# Mutating a nanobody against a DUF4362 protein

The starting design was a 121-residue nanobody aimed at a DUF4362 domain-containing protein from Paenibacillaceae. All structures and effects on binding here were computed, not measured.

Target sequence: MSDPYGADQAAANGDIVNVHGKMYNLDKWKLFLENLDKGVPNQVRITQYTIEGDPIFYELVYDGAEAITYTYDNSRDGFGSDAGRPSTVCRGIELEKNKELGSHYKLTGCDNETSNTFWFMNLEAEAEEGSQ

Starting nanobody: QVQLVESGGGLVQAGGSLRLSCAASGYTRNIIVMGWFRQAPGKEREGVAAMFIQDGMPLYADSVKGRFTISRDKGKNTVYLQMDSLKPEDTATYYCAAFRWTPSGELESHWGQGTQVTVSS

Co-folded model of the target and the binder:
């Protein structure tokens, strides 16, 4: 992984990328959710950039059975505290609607509170088109 | 509970700038998002900008992208909204909001009292 890890490099590496609402490779998220429903092993990295320009990595590994291993990697966040790569094992992913914040994906059935760092928003265009 | 105090509102001419601040105090654990919402008279309250407190990832409404900038202090207790190139349509009461996870996994919201922003033509 390059240093600095820019959004163009992240997209070229196949990451799902969010740069302050501008999305790259979002089709891989749809595929990951489809493979989760079908019991097909798959993995994705979601790379989201802070306002300071630092990448945060949200890594999901589905084993094809019951387990989704989630790793939150904020080790490159220069403004963050508690830098590291904590992880948890979860059983599912749900799309949750919030009146004020819109739709977002939430990890369910997780072993620990690392899941509370997972946030991947449905953008206004997707929310209006009924992402489900 | 969580207490949110907004400041920085006021009267400004079109094209001008304002900087809003919101300080969170009290029980601030598990706050995941802080943000700004606004409500003009006779209109529904709408989202303006939000920030994930842990990682600093911002979100913006389309109507303010490129003109408004959300930021935070290093301690994560205060968020700011820099509002540039203000238009009369930005006139509203601006509310700070904080969103936290409950133990049951739902988002709970907390709101400030609001600060008035008035943009004259």
């Amino acid at each position: 992984m390059s240093d600095p890890y820019g959004a163009d490099q992240a997209a070229a590496n196949g990451d799902i990328v969010n740069v302050h609402g501008k999305m790259y490779n979002l089709d891989k998220w749809k595929l990951f959710l489809e493979n989760l429903d079908k019991g097909v092993p798959n993995q994705v990295r979601i790379t989201q950039y802070t306002i300071e320009g630092d990448p945060i990595f949200y890594e999901l590994v589905y084993d094809g059975a019951e387990a989704i291993t989630y790793t939150y990697d904020n080790s490159r966040d220069g403004f963050g505290s508690d830098a590291g790569r904590p992880s948890t094992v979860c059983r599912g992913i749900e799309l949750e609607k919030n009146k004020e914040l819109g739709s977002h994906y939430k990890l369910t059935g997780c072993d620990n509170e690392t899941s509370n760092t997972f946030w991947f928003m449905n953008l206004e265009a997707e929310a209006e088109e009924g992402s489900q | 509970q969580v207490q949110l105090v907004e400041s920085g509102g006021g009267l400004v001419q079109a094209g001008g700038s304002l900087r809003l601040s919101c300080a969170a105090s009290g029980y601030t654990r598990n706050i995941i998002v802080m943000g700004w919402f606004r409500q003009a008279p006779g209109k529904e309250r709408e989202g303006v900008a939000a920030m994930f407190i842990q990682d600093g990832m911002p979100l913006y409404a389309d109507s303010v992208k490129g003109r408004f900038t959300i930021s935070r202090d290093k301690g994560k207790n205060t968020v700011y909204l820099q509002m540039d190139s203000l238009k009369p349509e930005d006139t509203a009461t601006y509310y700070c909001a904080a969103f936290r996870w409950t133990p049951s996994g739902e988002l709970e919201s907390h709101w400030g009292q609001g600060t008035q922003v008035t943009v004259s033509s």

Numbering is sequential along each chain, with no antibody scheme. The binder's CDR1 touched target Leu101 and Trp119, while CDR2 lay against target His20, Gln48 and Ile51. CDR3 reached target Glu100, Lys106 and Trp119, and framework Arg45 formed a salt bridge with that glutamate. Each trial mutated the best design so far, called the parent.

## Trial 1: Phe99Leu

Phe99Leu was predicted to reduce binding. In CDR3, the phenylalanine had packed against target Glu100 and Leu101. With leucine the binder could not be placed confidently, which suggests the broad aromatic ring mattered.

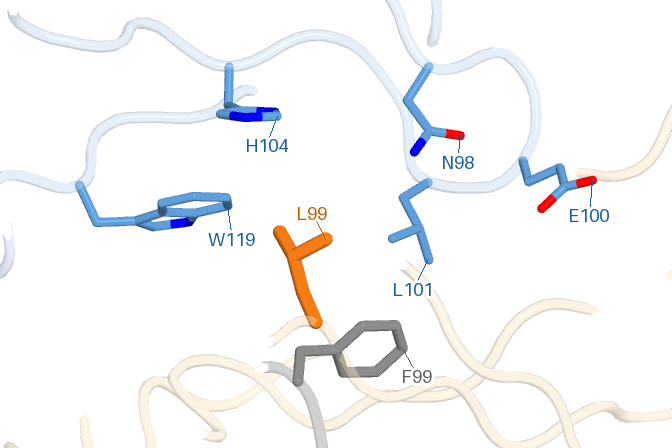
Phe99Leu near target Glu100 and Leu101, with the old side chain gray, the new one orange and target residues blue. Only one of the repeated predictions is pictured each time, with dashes for its possible hydrogen bonds; some don't hold up in repeat predictions, and the text doesn't count them.

## Trial 2: Pro58Tyr + Gly105Arg

Carrying Pro58Tyr + Gly105Arg, the binder was expected to bind worse than the parent. CDR2's Pro58 had rested on target His20 and Ile51, and the backbone of CDR3's Gly105 had hydrogen-bonded to target Lys106. Both replacements added bulk, but no reliable pose emerged to implicate either.

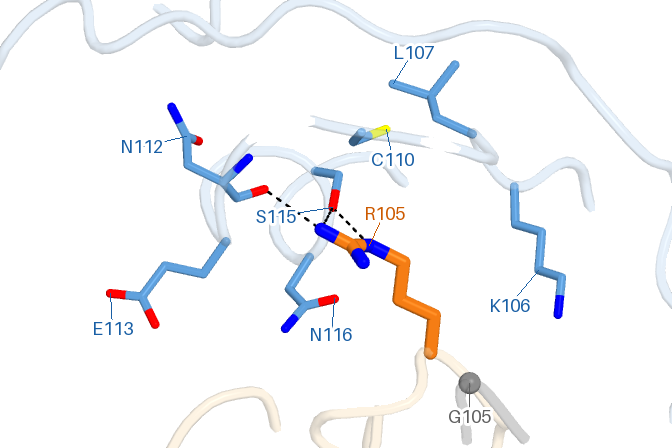
Gly105Arg near target Lys106, Glu113 and Asn116.

## Trial 3: Gly56Ser

Gly56Ser hurt predicted binding. This CDR2 glycine had made a backbone-to-backbone hydrogen bond with target Ile51, and the mutant's placement was uncertain. Glycine's flexibility may make that pairing easier.

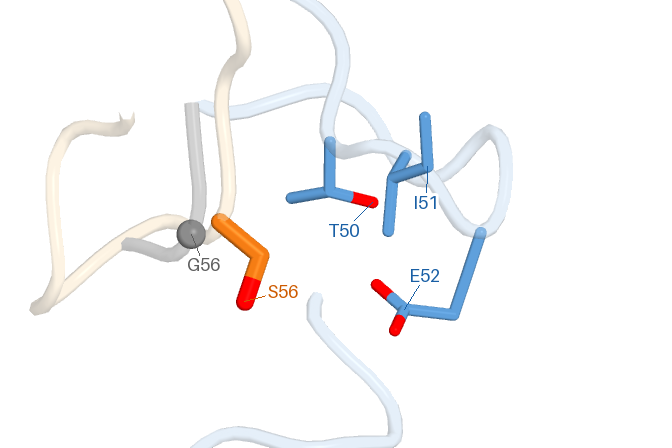
Gly56Ser beside target Thr50, Ile51 and Glu52.

## Trial 4: Gln54Glu + Pro58Ile

Under Gln54Glu + Pro58Ile, computed affinity went down. Gln54 in CDR2 had grazed target Asp77, which might repel a glutamate, while isoleucine removed the rigid ring lying on target His20 and Ile51. Without a trustworthy pose, the cause stayed open.

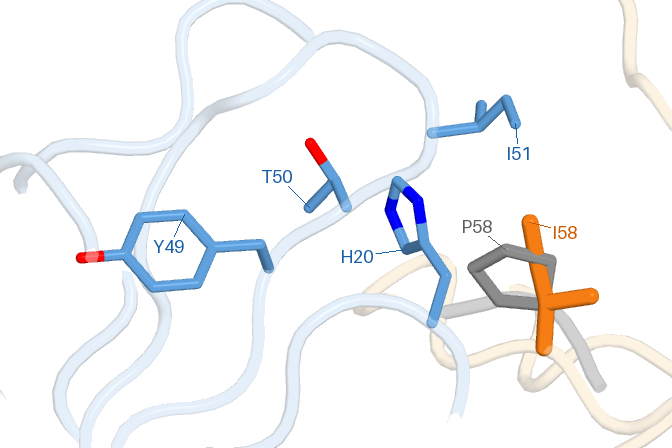
Pro58Ile near target His20, Thr50 and Ile51.

## Trial 5: Trp101Arg

The Trp101Arg substitution enhanced predicted affinity and gave a new parent. The CDR3 tryptophan had packed on target Lys106, Asn116 and Trp119. Arginine kept touching Lys106 and Asn116, and added a salt bridge to target Glu96 and a hydrogen bond to target His104. These polar partners apparently outweighed the like charge of Lys106. Binder Arg29 also paired with target Glu113.

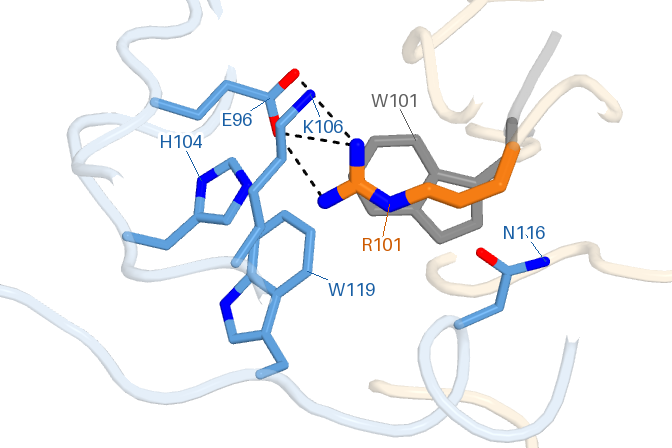
Trp101Arg among target Glu96, His104, Lys106 and Trp119.

## Trial 6: Met57Ile

For Met57Ile, the prediction was stronger binding, and it was carried forward. In CDR2, methionine had touched target Gln48, whereas isoleucine also reached Tyr49 and Thr50. A stiffer, branched side chain may fit this strand better. Binder Lys74 gained a hydrogen bond to the backbone of target Phe79, while the Arg29 salt bridge disappeared.

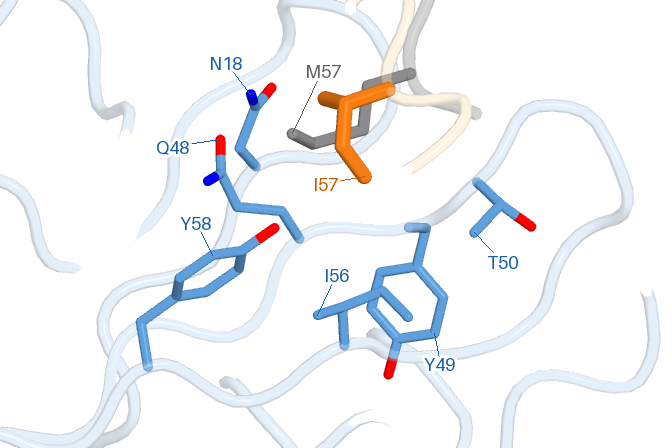
Met57Ile beside target Gln48, Tyr49 and Thr50.

## Trial 7: Leu59Asn

With Leu59Asn, the binder was modelled to bind like the parent, which was retained. This CDR2 position traded contact with target Met121 for Leu123, so it seemed to tolerate a polar side chain.

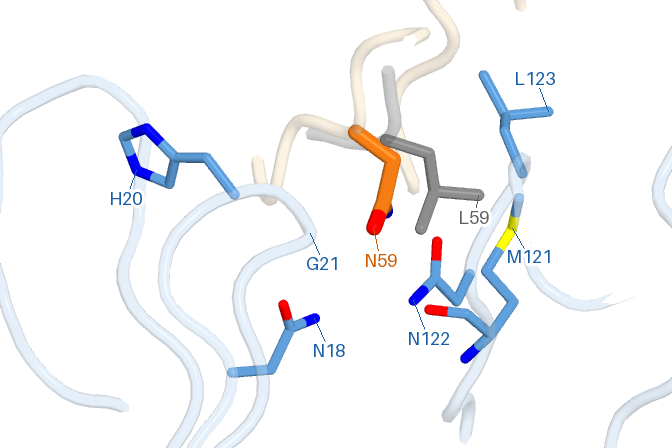
Leu59Asn near target His20, Met121 and Leu123.

## Trial 8: Asp55Thr + Phe99Pro

Asp55Thr + Phe99Pro hurt predicted binding badly. CDR2's Asp55 had hydrogen-bonded to target Tyr58 and Tyr72, but threonine only packed against target Ile56 and Tyr72. Proline at 99 kept target Leu101 and lost Glu100. Either loss could have been costly.

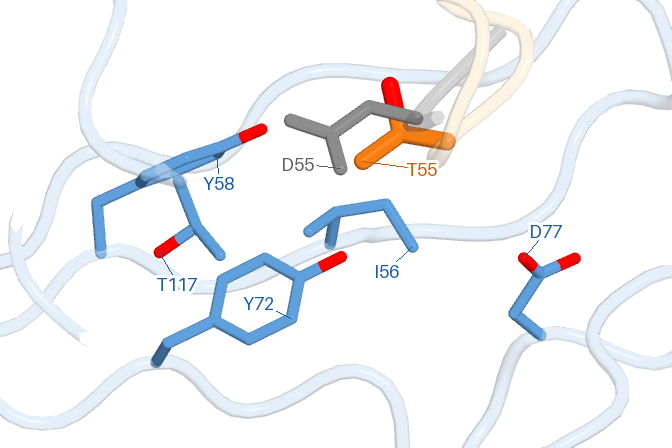
Asp55Thr near target Ile56, Tyr58 and Tyr72.

## Trial 9: Ile32Ala + Ile57Thr

Under Ile32Ala + Ile57Thr, expected affinity fell. Alanine in CDR1 still touched target Trp119, as isoleucine had. Threonine at 57 held target Gln48 but released Tyr49 and Thr50, and binder Asp55 lost target Tyr72. Weaker CDR2 packing is a plausible cause, though neither mutation was tested alone.

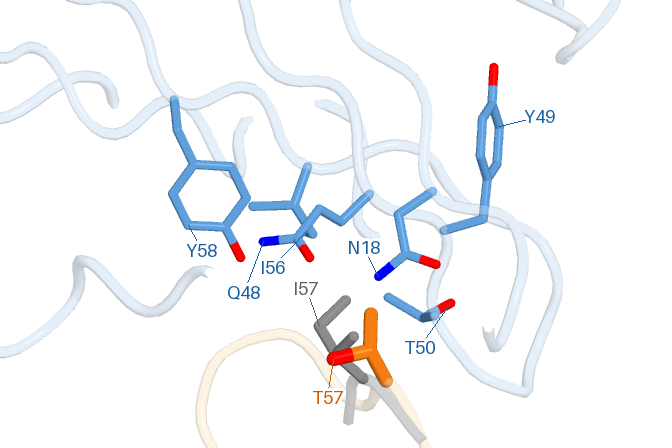
Ile57Thr beside target Gln48, Tyr49 and Thr50.

## Trial 10: Ile32Asn + Phe52Leu

The Ile32Asn + Phe52Leu pair greatly enhanced predicted affinity and became the parent. Both positions stayed on target Trp119, and leucine in CDR2 also reached Met121. Binder Ala50, Gln54 and Asp55 picked up target Leu123, Thr117 and Ile56, respectively, although binder Arg72 lost its salt bridge to target Glu52. Removing the ring may have let CDR2 settle more snugly, but the credit belongs to the pair.

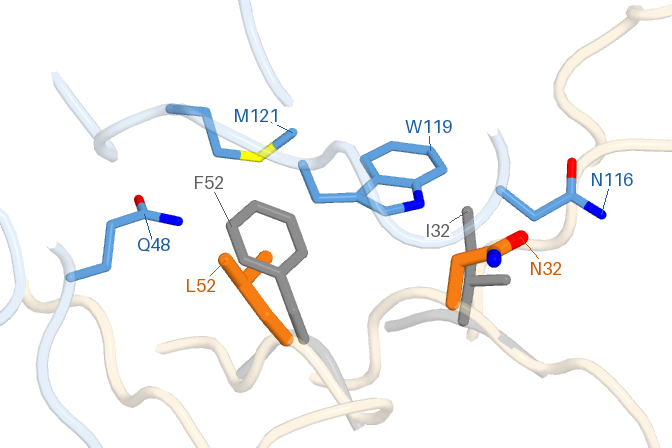
Ile32Asn + Phe52Leu near target Trp119 and Met121.

## Trial 11: Gln54Ile

The computed call for Gln54Ile was little change in binding, so glutamine stayed. Both side chains packed on target Thr117, suggesting that this contact did not need an amide.

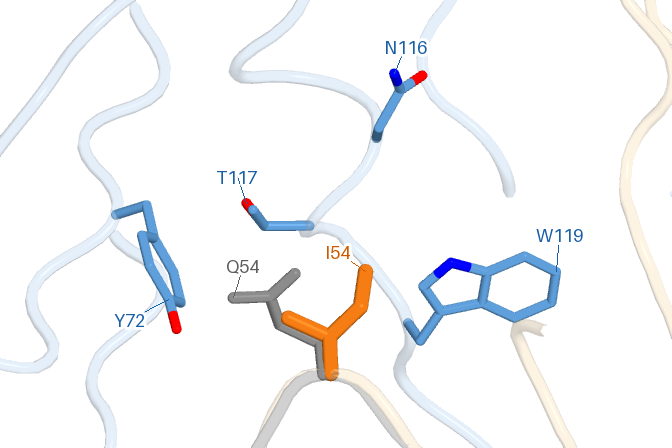
Gln54Ile near target Thr117 and Trp119.

## Trial 12: Leu107Ile

Carrying Leu107Ile, the binder was predicted to bind about as well as the parent and did not replace it. This CDR3 side chain shifted from target Asn98 to Glu96, Leu101 and Trp119. Touching more residues brought no evident benefit.

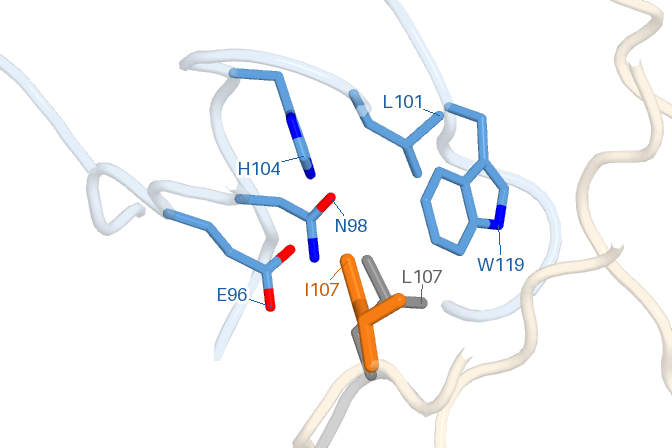
Leu107Ile among target Glu96, Asn98, Leu101 and Trp119.

## Trial 13: Pro58Ala + Leu107Gln

Pro58Ala + Leu107Gln sharply weakened modelled binding. Proline had covered target His20, Thr50 and Ile51, but alanine only brushed Ile51. Glutamine at 107 made just glancing contacts, including with target Asn98, and binder Arg45 lost its salt bridge to target Glu100. Looser packing in both loops probably contributed.

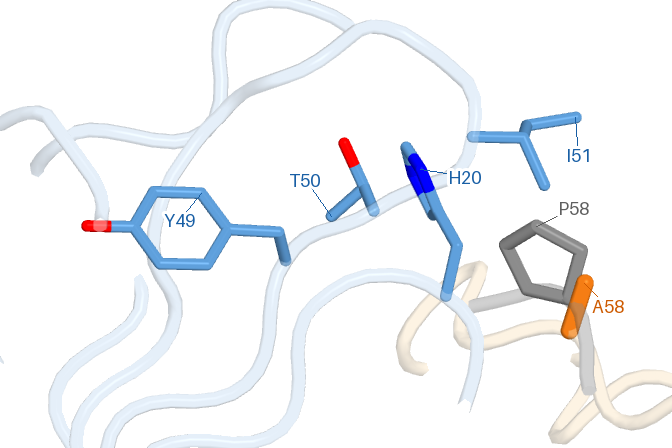
Pro58Ala near target His20, Thr50 and Ile51.

## Trial 14: Pro103Ser

Under Pro103Ser, predicted affinity held steady and the parent stood. Neither residue at this CDR3 position touched the target consistently. A new backbone hydrogen bond from binder Asp62 to target Glu124 made no apparent difference.

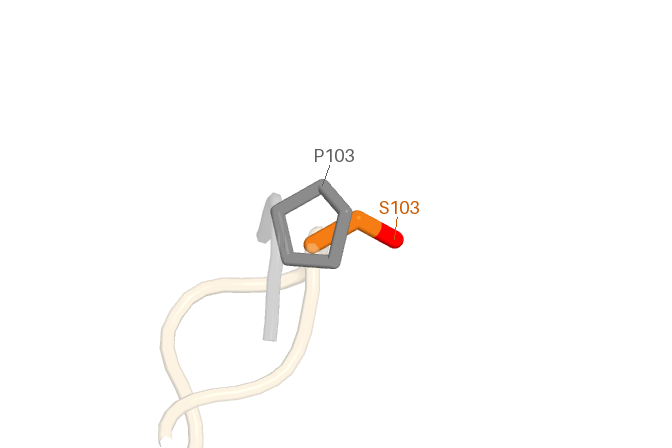
Pro103Ser, with no target residue close enough to draw.

## Trial 15: Leu52Ala + Gly56Arg

The Leu52Ala + Gly56Arg pair reduced computed affinity. Alanine lost target Met121 and scarcely reached Trp119. Arginine kept the backbone bond to target Ile51, so a side chain could fit at 56, and it added salt bridges to target Glu52 and Asp77. Lost hydrophobic packing may have outweighed them, though the two effects could not be separated.

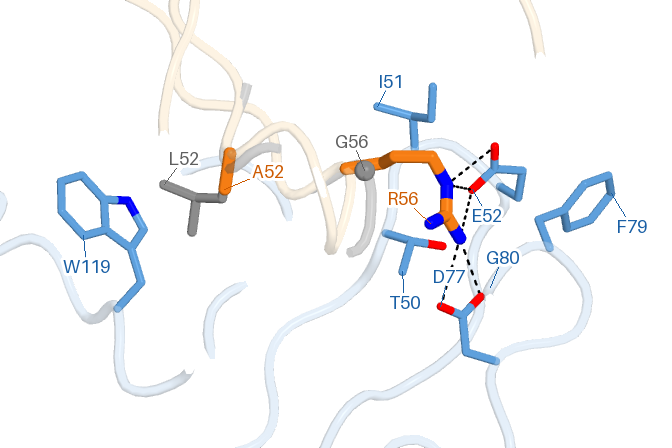
Leu52Ala + Gly56Arg near target Ile51, Glu52, Asp77 and Trp119.

## Trial 16: Val33Arg

For Val33Arg, the prediction was much weaker binding. Like valine, the CDR1 arginine contacted target Leu101 and Trp119, but a long, charged side chain probably suited that hydrophobic patch poorly. Binder Arg45 also lost its salt bridge, and binder Leu52 slipped off target Met121.

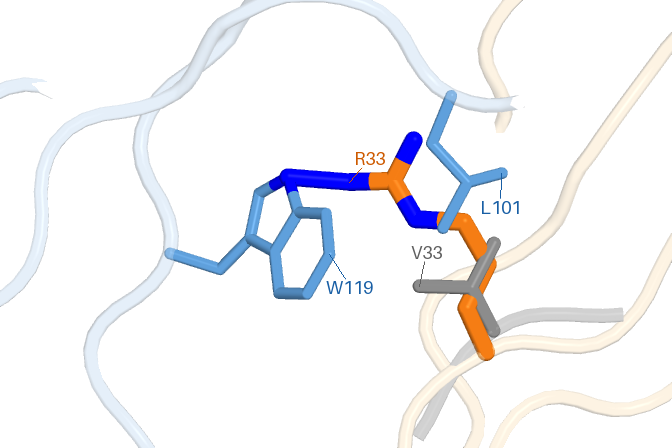
Val33Arg against target Leu101 and Trp119.

## Trial 17: Asn30Gly

With Asn30Gly, the binder was expected to bind much like the parent, so the mutation was left out. This CDR1 position had no lasting target contact before or after, consistent with the flat result.

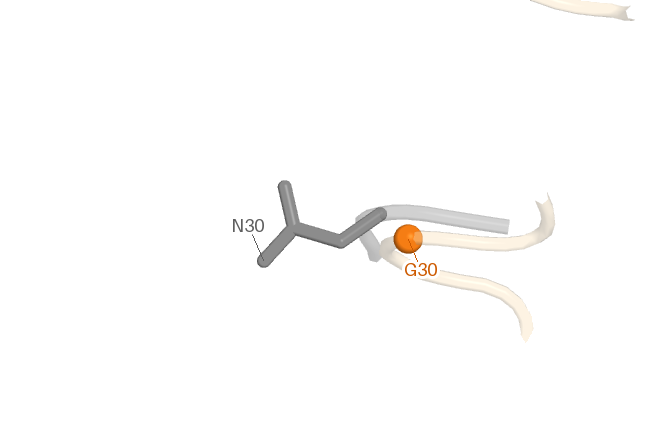
Asn30Gly, with no target residue near enough to show.

## What this target wants

The best design came from trial 10 and carried Ile32Asn + Phe52Leu + Met57Ile + Trp101Arg. Its interface was confidently modelled, with predicted binding far better than at the start.

Final nanobody: QVQLVESGGGLVQAGGSLRLSCAASGYTRNINVMGWFRQAPGKEREGVAAMLIQDGIPLYADSVKGRFTISRDKGKNTVYLQMDSLKPEDTATYYCAAFRRTPSGELESHWGQGTQVTVSS

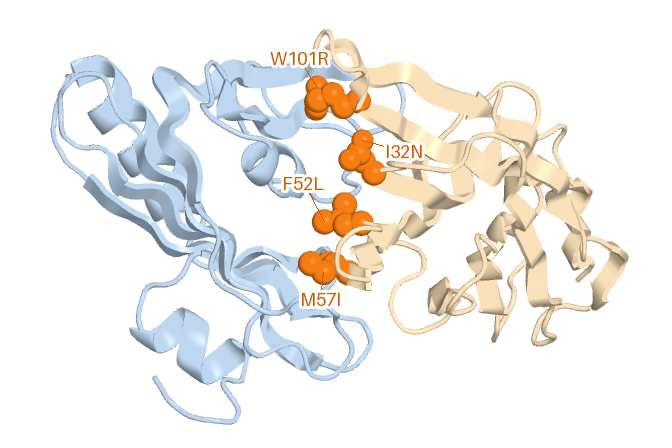
The final complex, with the target pale blue, the binder pale orange and side chains that differ from the start as orange spheres.

The predictions favor compact hydrophobic side chains against target Leu101, Trp119 and Met121: valine at binder position 33 and leucine at 52, the latter supported only together with neighboring Asn32. They also favor aromatic Phe99 against target Glu100 and Leu101, framework Arg45 paired with Glu100, and Arg101 within reach of target Glu96.

In CDR2, they favor branched, nonpolar Ile57 on target Gln48 and Tyr49, and Gly56 pairing with the backbone of target Ile51. Asp55, hydrogen-bonded to target Tyr58 and Tyr72, and Pro58, resting on target His20 and Ile51, also look worth keeping, though they were only changed alongside other positions.

Binder positions 30, 54, 59, 103 and 107 each tolerated a substitution without predicted gain. The predictions argue against arginine at 33, leucine at 99, serine at 56 and, more tentatively, trimming 52 or 58 to alanine.